# Mutating a minibinder against the ParE toxin

The surface covered by this minibinder runs along two helices and a short strand of the ParE toxin, from the parDE toxin-antitoxin system of an unclassified Candidatus Kentron. One helix presents a row of acidic side chains alongside a tyrosine and a histidine. The other offers a shallow patch of small, mostly nonpolar residues, and the strand carries two arginines.

Target sequence: MKESRVRLSEKTDESLYEIHDYLTLSGSNVDLASAFVAGLGNYMEKALSFFPGRFPLYKGNIRRAVYPKNTNYLICFEINEDSAEVFVLDVVNARRYTRYKDLM

Starting binder, 79 residues: MDIIDFYVKLLKKAPPKTWREVFHFQLWVYREFFKQLFSSGFSEEEKKELIKKFRKLLKKERKKMYKKVEELEKEEEEE

Here is the predicted structure of the unmutated complex.
């Protein structure tokens, strides 16, 4: 079997809703925000279910995939080979993340 | 009809069977909630509290739906 099940962590779900809220409030268009978040979810399932190991290791067992439709968004995940699963740990906006002084 | 009542009716009629279905269903409900919220006469403080409350409700329901999806996936794997 070549396809892996994709699962979202609680942190990932919360981050996706935070992205939704940010896009809605900054752009005042909930339909566009919802479509963007839906696209992220669809991409995560499609891209990570097949050959997820093609995405580079970031730290330890954590890999990162760049969202091609908006390269500011990074998907952090790990692969469980024994269960044929991909566990998405978070989705982050690199531009917002690097602006927070608590990292520097 | 309240968005929460709509949510409950949809779950009873067509419960999600996969992680993808749960994700899209909840996102759709959240979109509809925001549309109602923005057309309301609520203050900014009231909107903030309603969003916080609705996020908690969605989280609770998401956990239940994911548990059900896991049970269905387990049944499929047995065959």
């Amino acid at each position: 079997m070549k396809e892996s099940r994709v699962r979202l962590s609680e942190k990932t779900d919360e981050s996706l809703y935070e992205i939704h809220d940010y896009l809605t409030l900054s752009g005042s268009n909930v339909d566009l925000a919802s479509a963007f978040v839906a696209g992220l979810g669809n991409y995560m399932e499609k891209a990570l279910s097949f050959f997820p190991g093609r995405f580079p290791l970031y730290k330890g067992n954590i890999r990162r995939a760049v969202y091609p439709k908006n390269t500011n968004y990074l998907i952090c995940f790990e692969i469980n080979e024994d269960s044929a699963e991909v566990f998405v740990l978070d989705v982050v906006n690199a531009r917002r993340y690097t602006r927070y002084k608590d990292l520097m | 009809m309240d968005i929460i009542d709509f949510y409950v009716k949809l779950l009873k009629k067509a419960p999600p069977k996969t992680w993808r279905e749960v994700f899209h269903f909840q996102l759709w409900v959240y979109r509809e909630f925001f549309k109602q919220l923005f057309s309301s006469g609520f203050s900014e403080e009231e909107k903030k509290e309603l969003i916080k409350k609705f996020r908690k409700l969605l989280k609770k329901e998401r956990k239940k739906m994911y548990k059900k999806v896991e049970e269905l996936e387990k049944e499929e794997e047995e065959e």

At the start, the binder's second helix laid aromatic and aliphatic side chains across both target helices, while its third supplied charged partners for the acidic row and the strand. Each mutant was made from the baseline, the best design up to that point. Every structure and every verdict on binding here came from computation rather than measurement.

## 1. L27G and K59Y

Predicted affinity fell sharply with L27G and K59Y. Binder L27 had rested on target V37 and A38, which glycine could not reach. Tyrosine at 59 gave up a salt bridge to target E10 and leaned on E14 instead. Either loss could have mattered, as could glycine's tendency to loosen a helix.

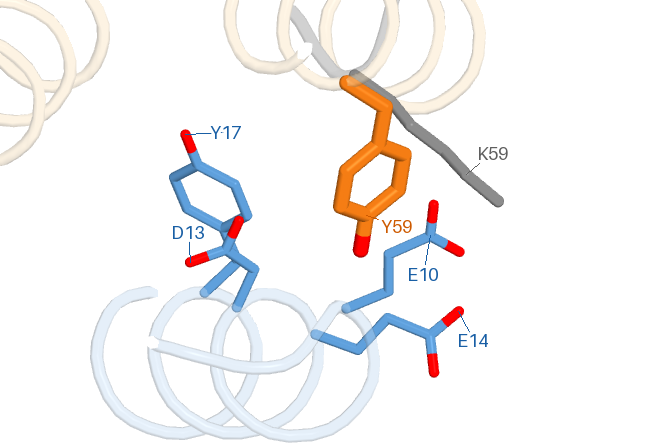
K59Y beside target E10, D13, E14 and Y17, with the old side chain gray, the new one orange and target residues blue. The close-ups each come from a single predicted structure, whose polar contacts are dashed; the text counts only contacts that most of the models share.

## 2. K63R and Y66R

The pair K63R and Y66R was predicted to be beneficial and became the baseline. The old side chains had only grazed the target. Now R63 formed a salt bridge with target E10, while R66 paired with target D13 and hydrogen-bonded to the backbone of L8. Arginine's reach and charge probably suited this acidic stretch.

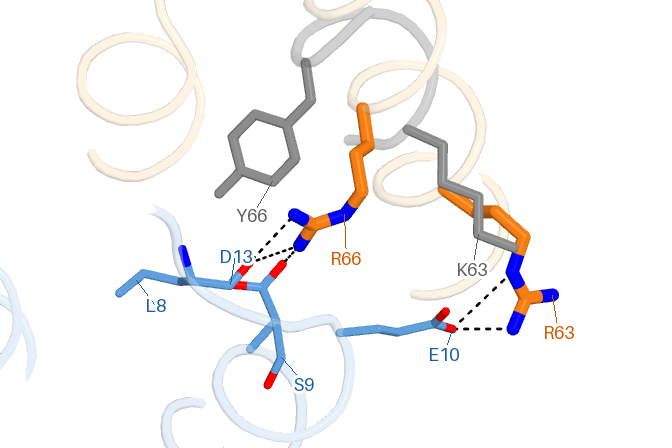
K63R and Y66R with target L8, S9, E10 and D13.

## 3. R66Y and E70D

The calculation disfavored R66Y with E70D. Restoring tyrosine removed the bonds to target D13 and L8, while D70 gained a salt bridge to target R7. This suggests that R66 was valuable, although the second mutation prevented a clean test.

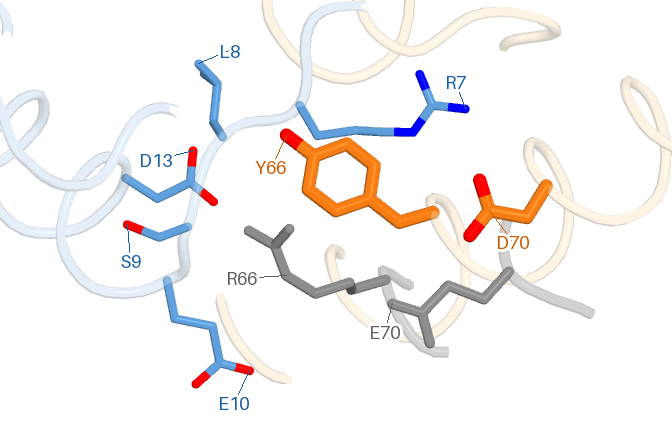
R66Y and E70D with target R7, L8, E10 and D13.

## 4. R31K

R31K was predicted to be neutral, and the baseline kept arginine. Lysine preserved both the salt bridge to target D31 and the contacts with V30 and S34, so either long, positive side chain seemed adequate.

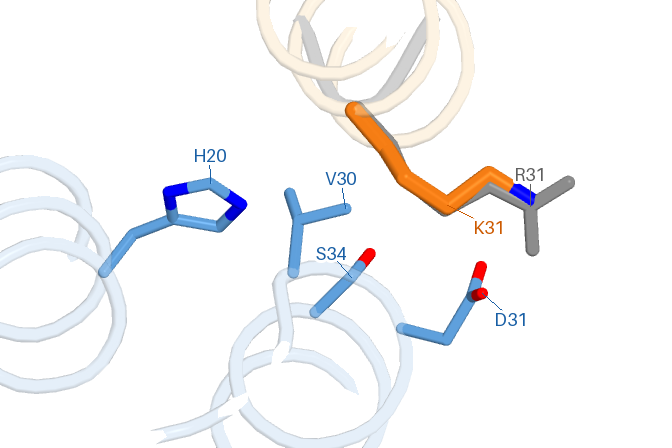
R31K near target H20, V30, D31 and S34.

## 5. K35H

With K35H, predicted affinity rose, and the mutation joined the baseline. Histidine stayed against target V30 and replaced the salt bridge to target D31 with a hydrogen bond. Farther along the second helix, binder W19 and F23 gained contacts with the target strand, though some others disappeared. The compact ring may have let this helix settle more comfortably.

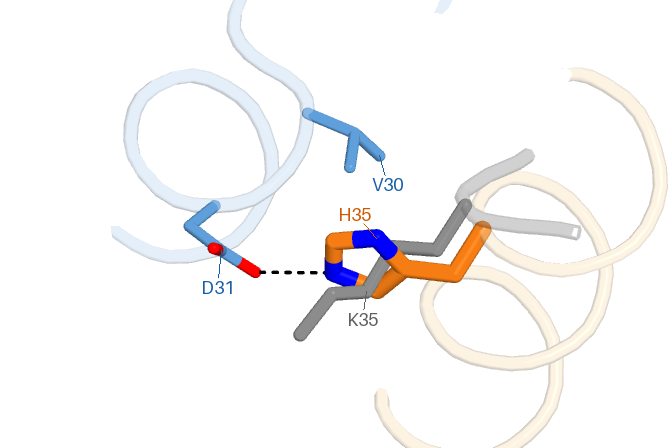
K35H next to target V30 and D31.

## 6. H24F and H35K

A mutant carrying H24F and H35K was expected to be a weaker binder. Phenylalanine touched target A38 and N42 but could not keep histidine's hydrogen bond to N42. Lysine recovered its salt bridge to target D31, yet undoing the previous gain could alone explain the decline.

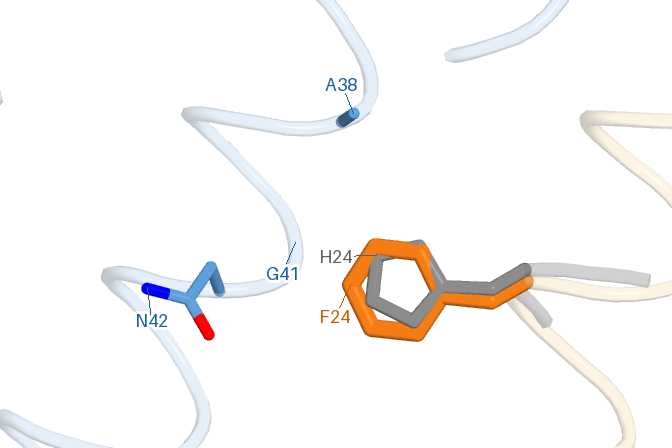
H24F against target A38, G41 and N42.

## 7. F34L and S39G

Together, F34L and S39G left predicted affinity about the same and were not kept. Leucine retained target V30 but lost H20 and T24, while binder F38 picked up V30, perhaps compensating. Position 39 had no lasting target contact in either form.

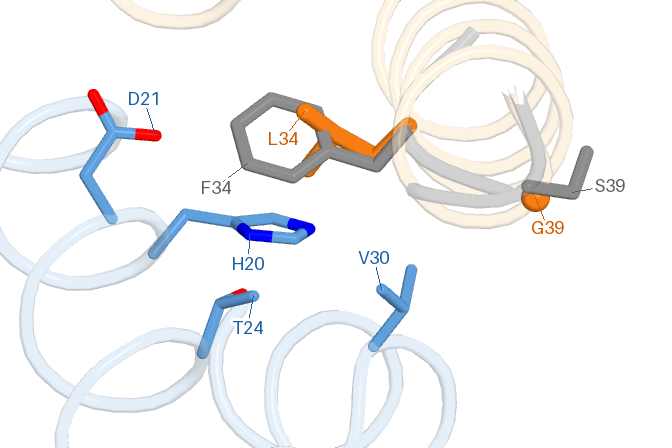
F34L and S39G with target H20, D21, T24 and V30.

## 8. L27F and F34Y

Combining L27F with F34Y was predicted to be strongly deleterious. The ring at 27 kept target V37 but left A38 for Y17 and H20. Tyrosine at 34 held its old partners and added a hydrogen bond to target D21. The extra contacts do not explain the drop, though crowding is one possibility.

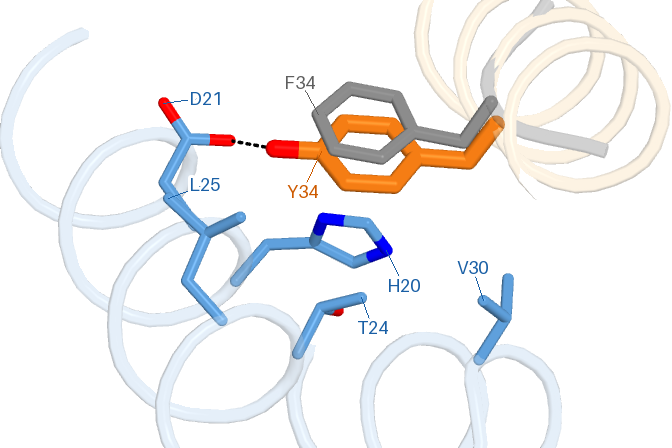
F34Y among target H20, D21, T24, L25 and V30.

## 9. H24F and F34L

The calculation was indifferent to H24F with F34L, so the baseline stood. The hydrogen bond to target N42 vanished, as did position 34's contacts with target H20 and T24. Both losses appeared tolerable, which points toward H35K as the liability in mutant 6.

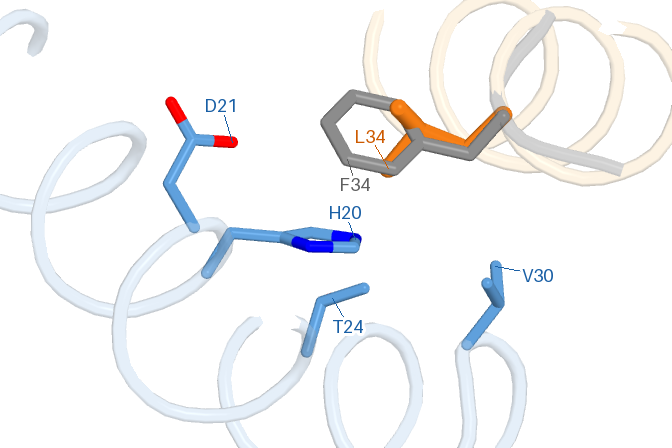
F34L beside target H20, D21, T24 and V30.

## 10. W19I and R31S

W19I plus R31S was expected to hurt badly. Tryptophan had covered target R7 and L8, and isoleucine held neither. Serine at 31 hydrogen-bonded to target H20 and S34 but no longer lay against D31. Shrinking two large side chains probably sacrificed too much buried surface.

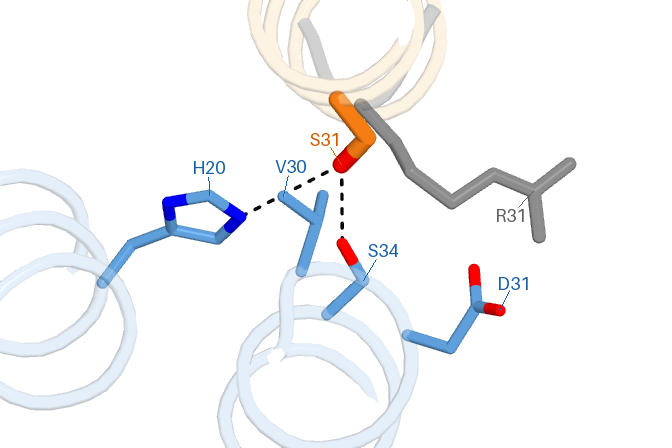
R31S with target H20, V30, D31 and S34.

## 11. L50M

Predicted affinity hardly moved with L50M, which was not carried forward. Neither side chain at this third-helix position engaged the target, and methionine presumably served as a similar hydrophobic filler.

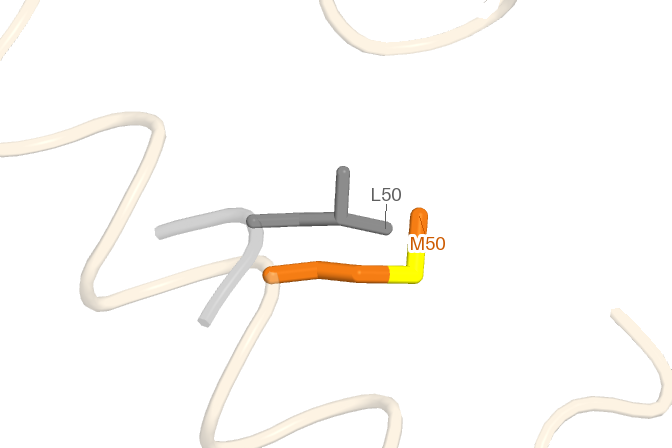
L50M, with no target residue near enough to draw.

## 12. Y30E

Y30E was heavily disfavored by the calculation. Tyrosine had nestled against target Y17, H20 and D21, hydrogen-bonding to the last. Glutamate kept only the Y17 packing and put a negative charge near D21, likely adding repulsion to the loss of the ring.

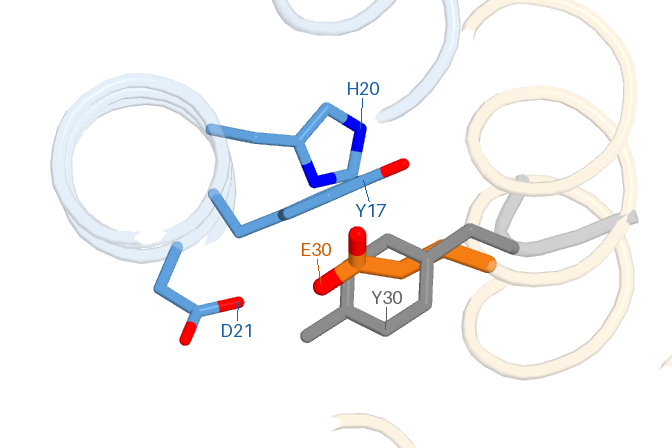
Y30E facing target Y17, H20 and D21.

## 13. H24S and E73W

Predicted affinity fell with H24S and E73W. Serine lost hold of target A38 and N42. Tryptophan lay against target R5 and R7, with a backbone hydrogen bond to R5, but surrendered both of glutamate's salt bridges. The cost could have come from either site.

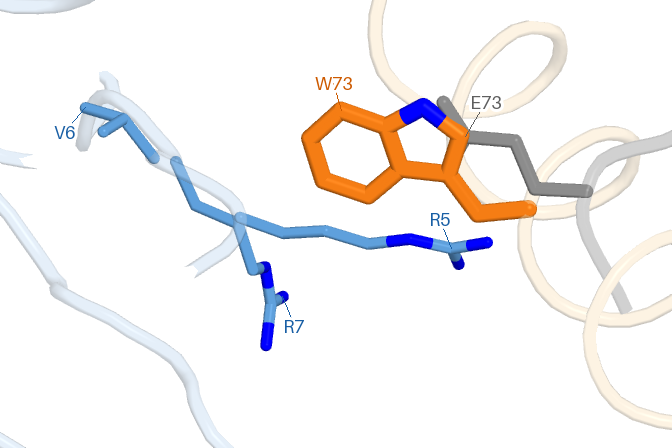
E73W along target R5, V6 and R7.

## 14. F23T and H24W

The F23T and H24W mutant was expected to be a much weaker binder. F23 had spanned target L8, L16, V37 and G41, whereas threonine only brushed the surface. Tryptophan at 24 contacted target A38 and N42 without the hydrogen bond. Emptying the hydrophobic site under F23 is a plausible cause, though it was not tested alone.

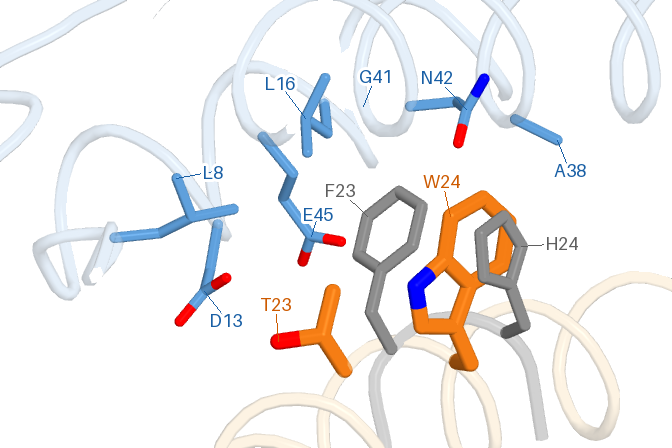
F23T and H24W with target L8, L16, A38, G41 and N42.

## 15. L27K and F38I

L27K with F38I sent predicted affinity steeply down. Lysine brought a charge against nonpolar target L16 and V37, probably an expensive place to shed water. Isoleucine at 38 also left target T24 and L25 for V30.

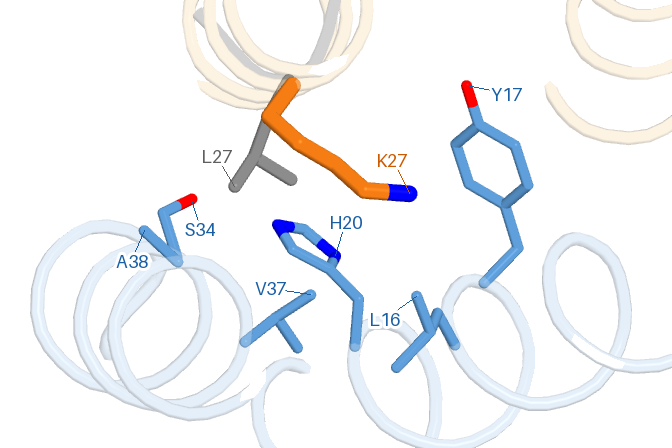
L27K near target L16, Y17, V37 and A38.

## 16. R62P

R62P was predicted to be highly deleterious. The salt bridge to target D13 disappeared, leaving only a glancing contact. Proline also lacks a backbone amide hydrogen and may have distorted the binder's third helix.

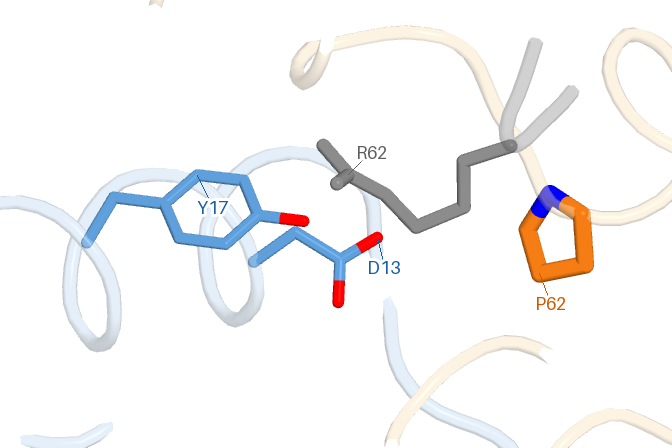
R62P opposite target D13 and Y17.

## 17. L58V

The calculation strongly disfavored L58V. Both residues touched target Y17, so the local contacts offer no explanation. Valine is shorter and less suited to helices, and contacts lost by distant binder W19 and F23 may reflect a wider shift.

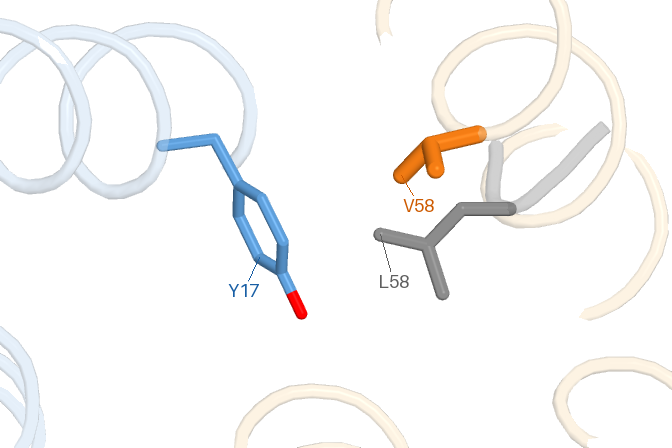
L58V beside target Y17.

## 18. R31W

R31W was expected to hurt. Arginine had lain against target D31 and S34, while tryptophan touched V30 and S34 and hydrogen-bonded to D31. The contacts show no obvious defect, but a flexible, positive side chain may better suit this acidic spot.

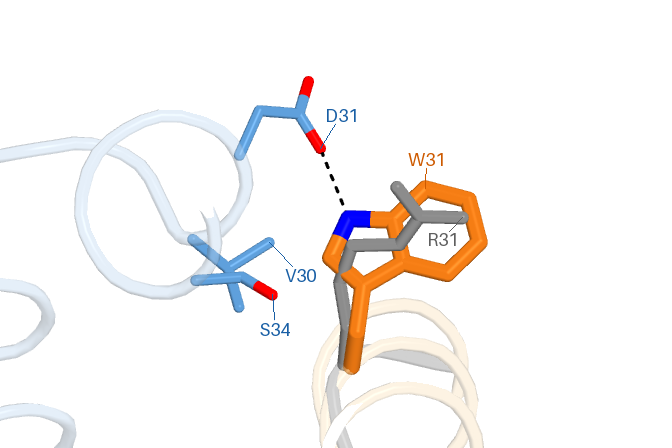
R31W with target V30, D31 and S34.

## 19. I51A

A large fall in predicted affinity followed I51A. Isoleucine had merely skimmed target D21, and losing so little hardly accounts for the result. It may instead have braced the binder's own helices, since W19 and F23 also lost contacts with the target strand.

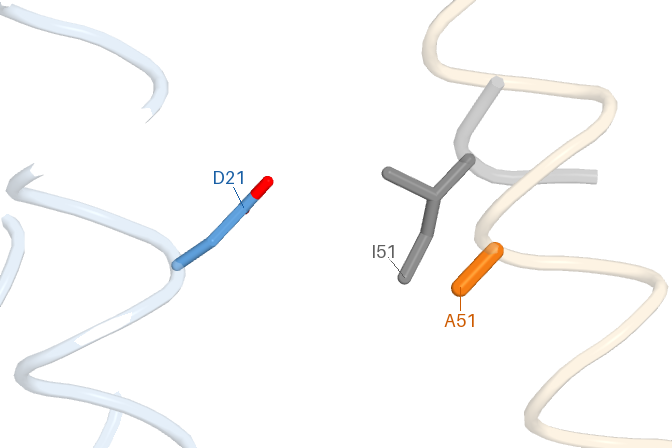
I51A near target D21.

## What this target wants

The best design overall was mutant 5, which carried K35H, K63R and Y66R and was predicted to bind more strongly than the start.

Final sequence: MDIIDFYVKLLKKAPPKTWREVFHFQLWVYREFFHQLFSSGFSEEEKKELIKKFRKLLKKERRKMRKKVEELEKEEEEE

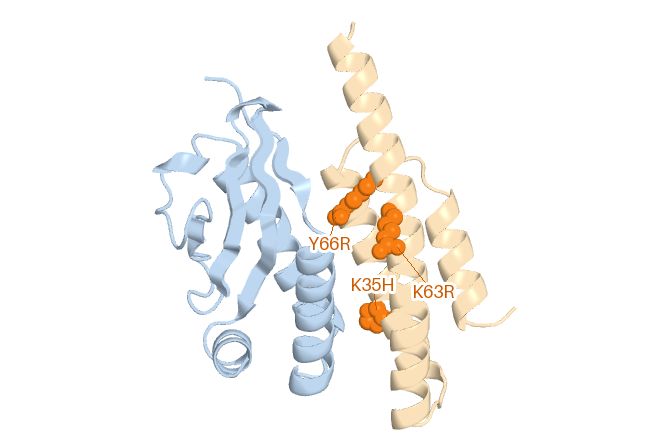
The final complex, with the target pale blue, the binder pale orange and the side chains from K35H, K63R and Y66R as orange spheres.

The predictions favor a hydrophobic face on the binder's second helix: W19 over target R7 and L8, F23 between L16 and V37, L27 on V37 and A38, and F38 on T24 and L25. These positions were changed only in pairs, so their individual importance is inferred. The evidence is more direct for tyrosine at 30, beside target D21, and histidine at 35, beside target D31. Arginine or lysine suited position 31, while F34L was tolerated, even alongside H24F.

On the third helix, the calculation favors complementary charge, with arginines at 62, 63 and 66 facing target E10 and D13, and probably glutamate at 73 facing R5 and R7. It also favors keeping binder I51 and L58 despite their modest contacts. The changes it argues against are an acid near target D21, proline within the helix, tryptophan at 31 and, most likely, glycine, a ring or a charge in place of L27.